Scientist: The target is an HTH arsR-type domain-containing protein from Verrucomicrobiales, possibly just one domain of it: MPADTVYAALGEPTRRRILQILSDGQPRTAGVLAGMVSKRLDATLKHLVGLRKAALVITADNTVDGRRQLYLLNPVIPVKPSAAGGRELDFGYCLMRC

The starting binder is a nanobody, numbered sequentially along its chain: QVQLVESGGGLVQAGGSLRLSCAASGFTLRNNIVHWYRQAPGKEREWVAAIDVGNGRTHYADSVKGRFTISRDNAKNTVYLQMNSLKPEDTAVYYCNVIKILTPTSALEYWGQGTQVTVSA

Predicted structure:
């Protein structure tokens, strides 16, 4: 992942909150994420586009029903328990504690 | 053909244990993510647990933490859900779900047909 693209994405508080949510391992739709971050669906989709362009999230489509699009933290990002009881995302050049 | 087959469901008394299996054919589970979901009659499907089959990292819903353990056996191309301290509230059809990675940013979702777990009081 290019460092400048990742830093630009992580500079936005809503995008960091989305990553924190997805770090629990549960896939979610854009609608569910919008509710959890208290933003409109269209604003949330723009954040998700930015996160996907930065390779911080991936999308999964259903092979039978293409209407169910799920978002996940990109599995290439290591996630570890933190000493404070939360989670730690390792981007290689920086760490984000959730 | 991509297929997911769940097994190991059945009837068990509260406090008992069951181990569910999800066996894949037509592709290798390694490098993919497997989830368990469950659905009780009249309720929405609920996420239960996840495993990244490549590195073994696991995640659990709060309702099952400490009671359920998800694990893998890459040699058998199989993921397991060990369910301990079962409660009547755990009664549901349990579904295996695979996120098959296609590109660095995209995947496909596949479902098994489900296995019934019934926990009696």
């Amino acid at each position: 992942m290019p460092a400048d693209t990742v830093y630009a994405a992580l500079g936005e508080p809503t995008r960091r909150r989305i990553l924190q949510i997805l770090s629990d391992g549960q896939p979610r739709t854009a609608g569910v994420l919008a509710g959890m971050v208290s933003k409109r669906l269209d604003a949330t989709l723009k954040h998700l586009v930015g996160l996907r362009k930065a390779a911080l999230v991936i999308t999964a489509d259903n092979t039978v029903d293409g209407r169910r699009q799920l978002y996940l933290l990109n599995p290439v990002i290591p996630v570890k328990p933190s000493a404070a009881g939360g989670r730690e995302l390792d981007f290689g050049y920086c760490l984000m504690r959730c | 053909q991509v297929q997911l087959v769940e097994s190991g469901g059945g009837l068990v008394q509260a406090g008992g244990s069951l181990r569910l299996s999800c066996a894949a054919s037509g592709f290798t589970l390694r490098n993919n993510i497997v989830h368990w979901y469950r659905q009780a009659p009249g309720k929405e499907r609920e996420w239960v647990a996840a495993i990244d089959v490549g590195n073994g990292r696991t995640h659990y819903a709060d309702s099952v933490k400490g009671r359920f353990t998800i694990s893998r056996d890459n040699a058998k191309n199989t993921v397991y859900l060990q369910m301990n301290s079962l409660k009547p509230e755990d009664t549901a059809v349990y579904y295996c779900n695979v996120i098959k990675i296609l590109t660095p940013t995209s995947a496909l979702e596949y479902w098994g047909q489900g296995t019934q777990v019934t926990v009696s009081a």

How does it sit?

Colleague: Its CDR3 runs alongside a target strand, pairing backbone to backbone with Thr59 and Asp61. CDR1, CDR2 and framework Trp47 rest against the target's Asp24 to Pro27 stretch and the loop around Pro75. The structures and outcomes we discuss are all computed, with no experimental test behind them.

Scientist: What does Ala107Gly in CDR3 do?

Colleague: It comes out ahead in the prediction and becomes the working design. Alanine touches the target's Ala60. Glycine gives that up but keeps the backbone hydrogen bonds to Thr59 and Asp61, so shedding the methyl may let the strands pair more comfortably.

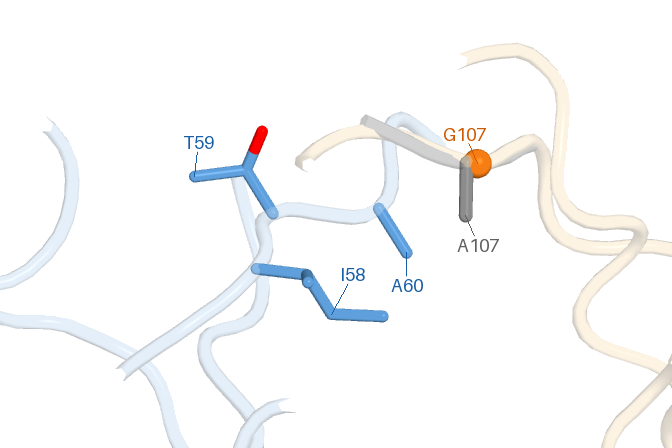
Ala107Gly beside target Ile58, Thr59 and Ala60, with the old side chain gray, the new one orange and target residues blue. The close-ups each come from a single predicted structure, whose polar contacts are dashed; the discussion ignores those that don't recur across predictions.

Scientist: And Ala50Tyr in CDR2?

Colleague: That scores far below the working design. Tyrosine packs against the target's Gly25, which alanine only grazes, and CDR3 gains hydrogen bonds to Thr59 and Thr63. But binder His59 loses Gly25 and binder Ile99 loses Leu72, suggesting that the ring displaces more useful packing.

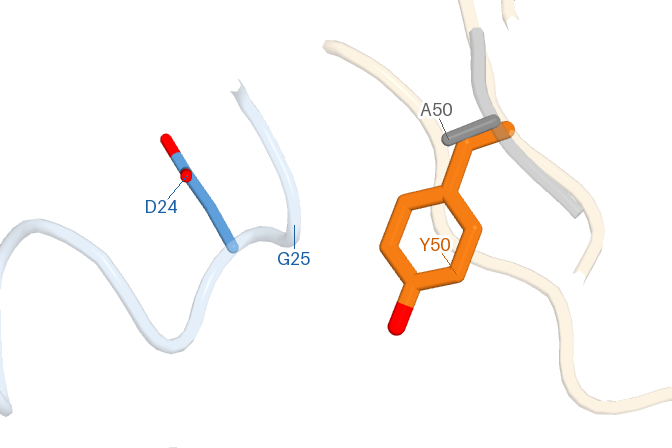
Ala50Tyr near target Asp24 and Gly25.

Scientist: What about His59Asn, also in CDR2?

Colleague: It is expected to hurt. Histidine hydrogen-bonds to the backbone of target Asp24 and lies against Asp24 and Gly25. The smaller asparagine retains only the Asp24 packing, and binder Arg57 also comes off Pro78. The ring seems to supply both reach and surface.

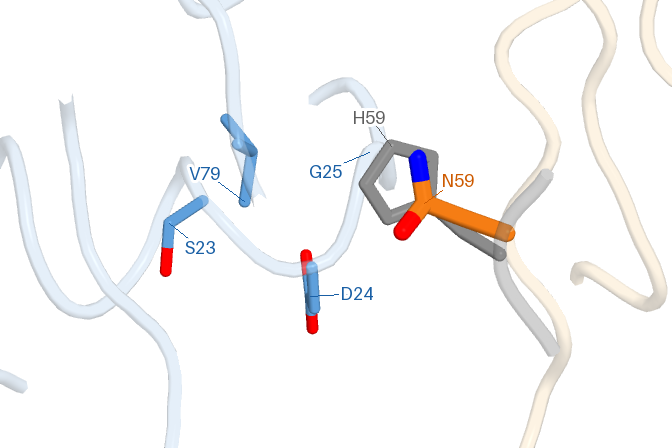
His59Asn with target Ser23, Asp24, Gly25 and Val79.

Scientist: How does Ile99Ser in CDR3 fare?

Colleague: It is much less likely to bind, by the model. Isoleucine covers the target's nonpolar Ala60 and Leu72. With serine, the nanobody takes a different pose, where this residue merely brushes Gly31 and Leu41. A small polar group probably cannot replace that hydrophobic anchor.

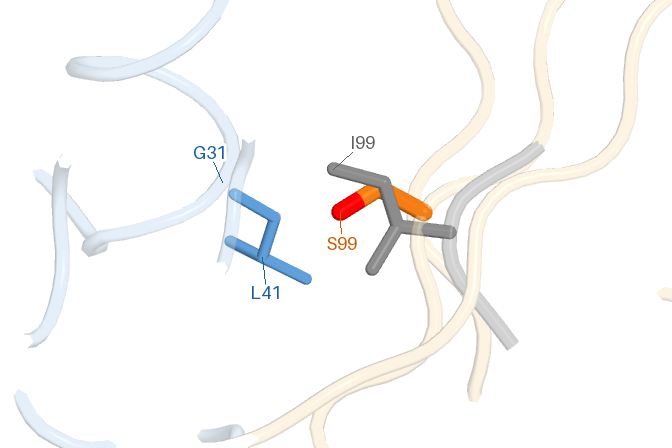
Ile99Ser with target Gly31 and Leu41, the old binder laid onto the new pose.

Scientist: Suppose we take Ile33Arg+Asp52Ser, in CDR1 and CDR2.

Colleague: The pair falls far behind in the prediction, with no reliable placement on the target. Beforehand, Ile33 packs against target Pro75 and Asp52 just skims it. A charged arginine may suit that nonpolar ring poorly, but the substitutions cannot be judged separately.

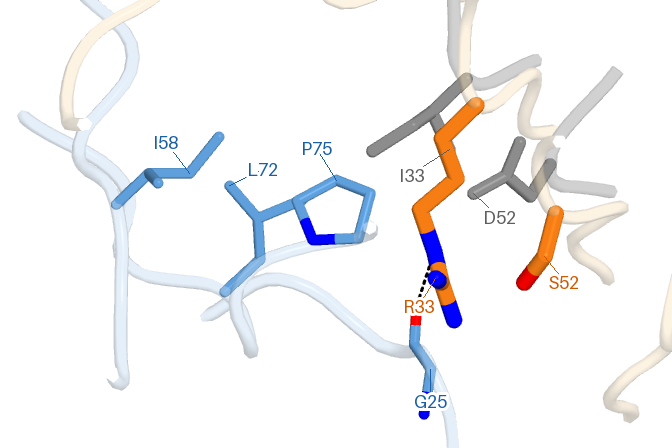
Ile33Arg+Asp52Ser with target Gly25, Ile58, Leu72 and Pro75.

Scientist: And Thr105Ala+Leu108Phe in CDR3?

Colleague: This design scores far below the working one, and the model cannot place it confidently. Thr105 normally lies against target Arg52 and Ala55, and Leu108 against Asp61. Alanine offers less surface and phenylalanine needs more room, so either could unsettle the paired strand.

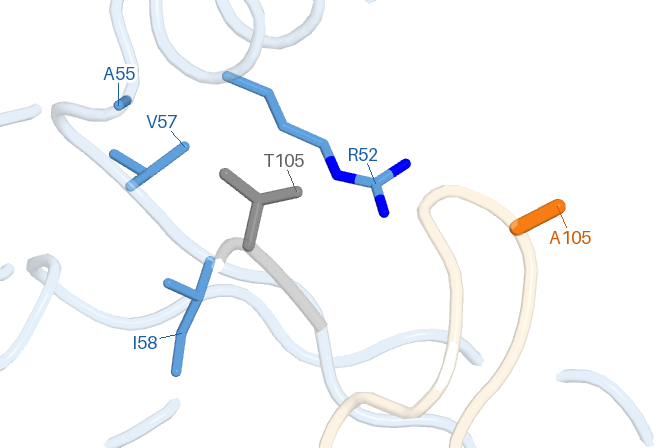
Thr105Ala laid onto the earlier pose, with target Arg52, Ala55, Val57 and Ile58.

Scientist: What happens with Arg57Lys+Ser106Val, in CDR2 and CDR3?

Colleague: Together they are expected to hurt badly. Arginine hydrogen-bonds to the target's Pro75 backbone and packs against Pro78 and Val79, whereas lysine only bonds to the Val79 backbone. Valine, like serine, makes just glancing contact, but neighboring Thr105 loses its backbone hydrogen bond to target Arg52. Both substitutions may contribute.

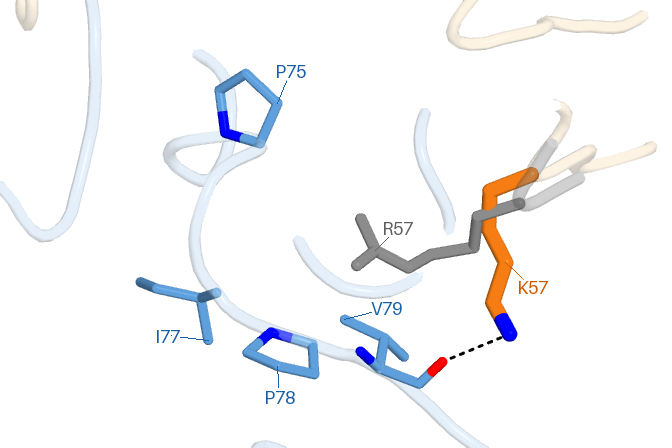
Arg57Lys with target Pro75, Ile77, Pro78 and Val79.

Scientist: And Ser106Thr alone?

Colleague: It comes out behind in the prediction. Both residues only graze target Arg52, Ile58 and Thr59. Binder Glu109 gains hydrogen bonds to Thr63, but binder Arg57 loses its bond to Pro75, and Thr105 again loses its bond to target Arg52. Threonine and valine both branch close to the backbone, which may disturb this part of CDR3.

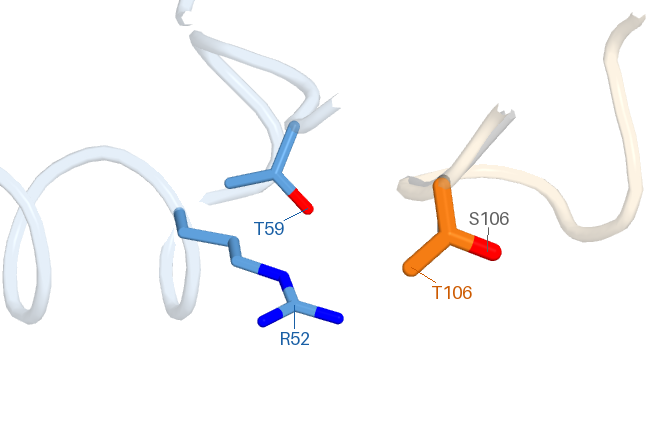
Ser106Thr beside target Arg52 and Thr59.

Scientist: What does Ile33Phe do in CDR1?

Colleague: By the model, it makes the nanobody less likely to bind. The ring keeps target Pro75 and also reaches Ile58 and Leu72, but binder Arg57 loses its contacts with Pro75 and Pro78. The added bulk may cost the neighboring loop its fit.

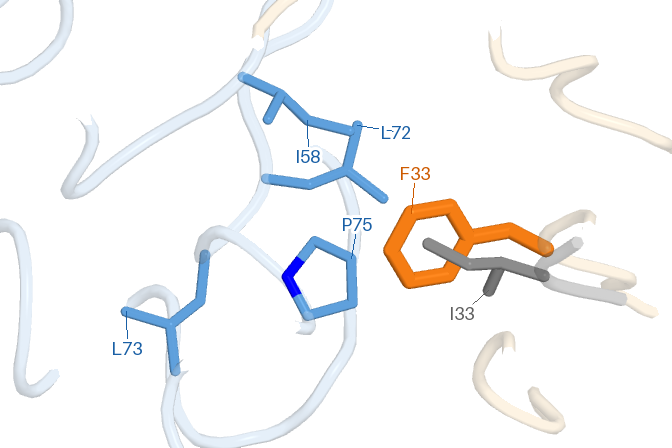
Ile33Phe with target Ile58, Leu72, Leu73 and Pro75.

Scientist: And in combination, Ile33Phe+Gly107Phe?

Colleague: That lands far behind in the prediction, without a dependable pose. Ile33Phe alone still sits on the target, so the further damage points to Gly107Phe. A ring probably has no room where the backbone pairs with target Thr59 and Asp61.

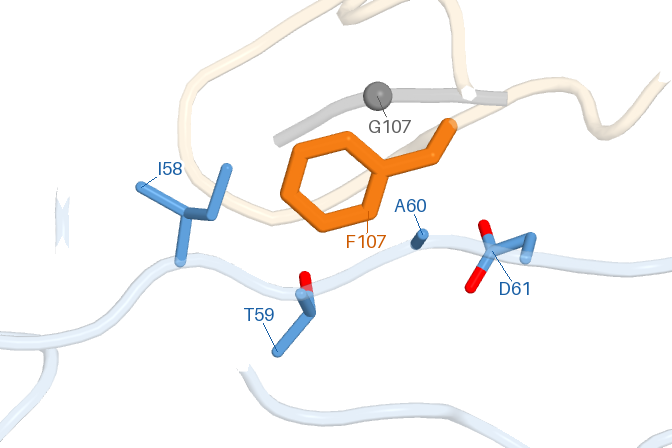
Gly107Phe laid onto the earlier pose, with target Ile58, Thr59, Ala60 and Asp61.

Scientist: How about Thr105Val+Glu109Gln in CDR3?

Colleague: It scores above the working design and replaces it. Valine, similar in shape to threonine, keeps the same contacts with target Arg52, Ala55 and Thr59. Glutamine retains the Asp61 backbone pairing and Asn62 packing, trades glutamate's Asn62 hydrogen bond for bonds to the Ala60 and Arg68 backbones, and adds packing on Ala60, Asp61 and Leu70. Binder Trp47 also reaches Pro27. An amide can donate hydrogen bonds to backbone carbonyls, as a carboxylate cannot. That could explain the gain, though neither substitution is seen alone.

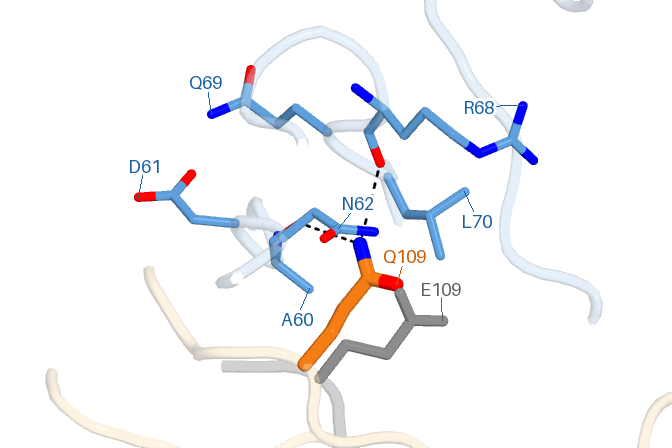
Glu109Gln among target Ala60, Asp61, Asn62, Arg68, Gln69 and Leu70.

Scientist: From there, what about His59Thr+Val105Trp?

Colleague: The model finds it much less likely to bind. Threonine keeps the hydrogen bond and packing at target Asp24 but, like asparagine, misses Gly25. Tryptophan preserves the backbone bonds yet loses Ala55, perhaps being too large to nestle there. Binder Arg57 also loses its Pro75 bond. How the blame divides is unclear.

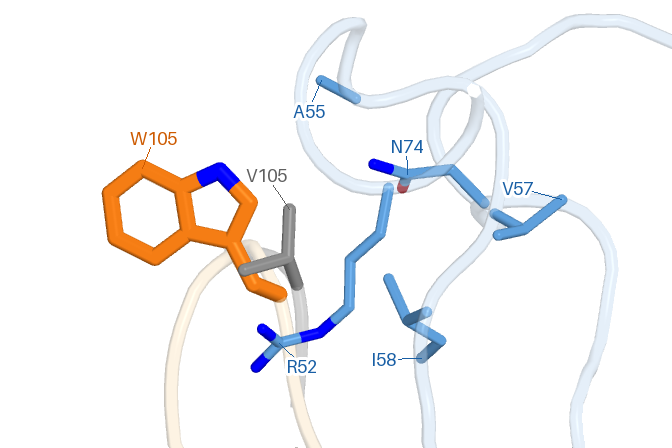
Val105Trp with target Arg52, Ala55, Val57, Ile58 and Asn74.

Scientist: And Gly107Val?

Colleague: It is expected to hurt severely, and no trustworthy pose emerges. Glycine pairs with target Thr59 and Asp61 using backbone alone. With alanine tolerated and both valine and phenylalanine disruptive, the likely explanation is a very tight space against the target strand.

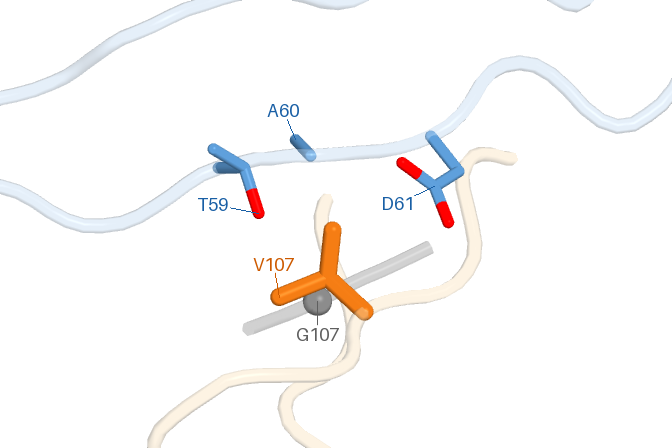
Gly107Val laid onto the earlier pose, with target Thr59, Ala60 and Asp61.

Scientist: What does Asp52Tyr in CDR2 give?

Colleague: This one comes out ahead in the prediction and is carried forward. Aspartate hardly reaches target Pro75, while tyrosine packs against it, and aromatic rings often sit well on proline. Binder Arg57 gives up its Pro75 hydrogen bond but gains packing on Val79.

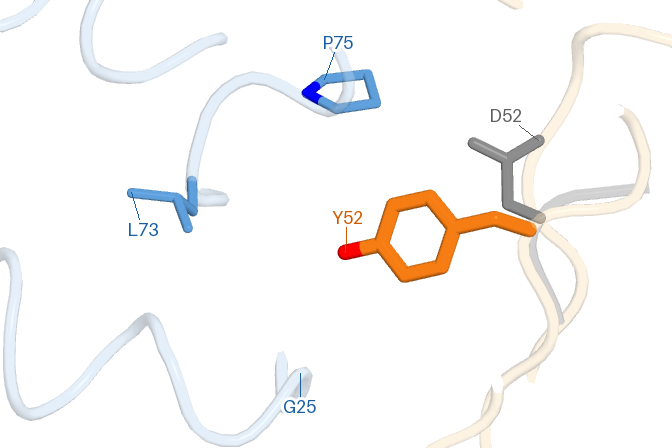
Asp52Tyr with target Gly25, Leu73 and Pro75.

Scientist: And Ile101Val+Val105Glu in CDR3?

Colleague: The design scores far below the working one. Ile101 lightly touches target Ile58 and Pro75, and Val105 sits against Arg52 and Ala55, but neither replacement holds a steady contact. The pose shifts, with binder Trp47 leaving Gly25 and Gln109 leaving Ala60. Glutamate might seem a natural partner for the target's Arg52, yet no lasting salt bridge appears. Its charge may spoil the packing, though Ile101Val could share responsibility.

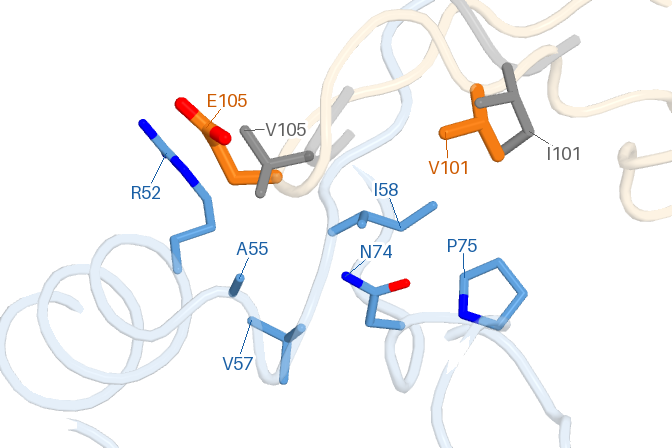
Ile101Val+Val105Glu with target Arg52, Ala55, Val57, Ile58, Asn74 and Pro75.

Scientist: What about His35Leu in CDR1?

Colleague: It comes out about level in the prediction, so the working design keeps histidine. Both side chains rest on target Pro27, suggesting that this contact needs surface more than polarity. Binder Ile33 loses its Pro75 packing, with little net effect.

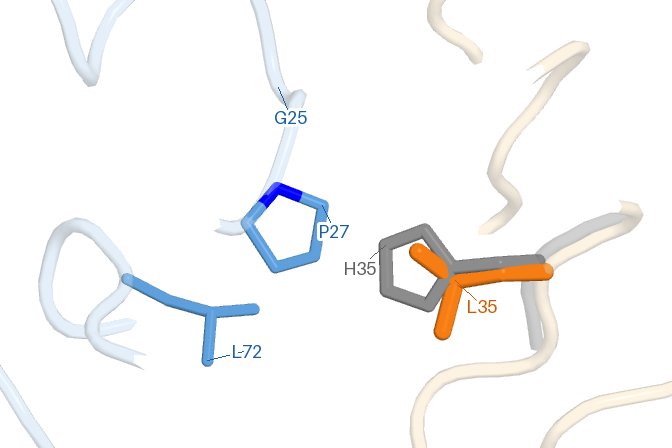
His35Leu with target Gly25, Pro27 and Leu72.

Scientist: Which design is best overall?

Colleague: The one carrying Asp52Tyr+Thr105Val+Ala107Gly+Glu109Gln. It scores far above the start, and its predicted interface is confident. Its sequence is: QVQLVESGGGLVQAGGSLRLSCAASGFTLRNNIVHWYRQAPGKEREWVAAIYVGNGRTHYADSVKGRFTISRDNAKNTVYLQMNSLKPEDTAVYYCNVIKILTPVSGLQYWGQGTQVTVSA

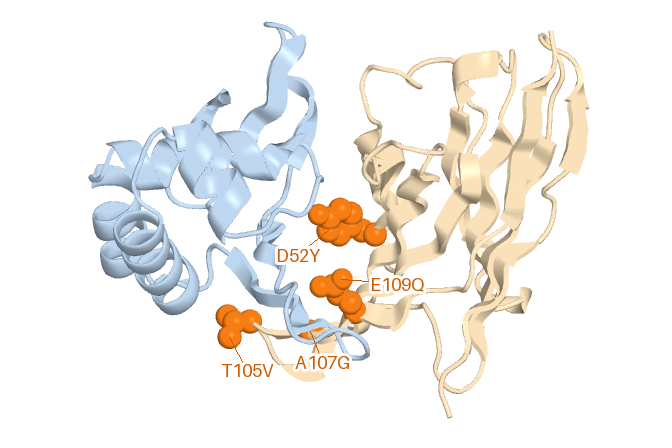
The final complex, target pale blue and binder pale orange, with side chains that differ from the start as orange spheres.

Scientist: So what does this target want from a binder?

Colleague: The predictions favor a CDR3 that pairs closely with the target's Thr59 to Asp61 strand. On the binder, that means glycine at 107, unbranched serine at 106 and hydrophobic Ile99 over target Ala60 and Leu72. They also favor, as a pair, compact Val105 against target Arg52 and Ala55, and Gln109 bonding to the Ala60 and Arg68 backbones.

Around that strand, they favor binder Ile33 and Tyr52 on target Pro75, His59 on Asp24 and Gly25, and either histidine or leucine at 35 on Pro27. Binder Arg57 is retained, ending up bonded to the Ile77 backbone and packed against Val79.

They argue against bulk at binder positions 33, 50 and 107, branching at 106, and smaller polar residues at 59 and 99. Alanine, tryptophan and glutamate at 105 also look risky, though each is seen only with another substitution. Extra contacts are a poor guide by themselves, since several designs gain some while losing others and fall behind in the prediction.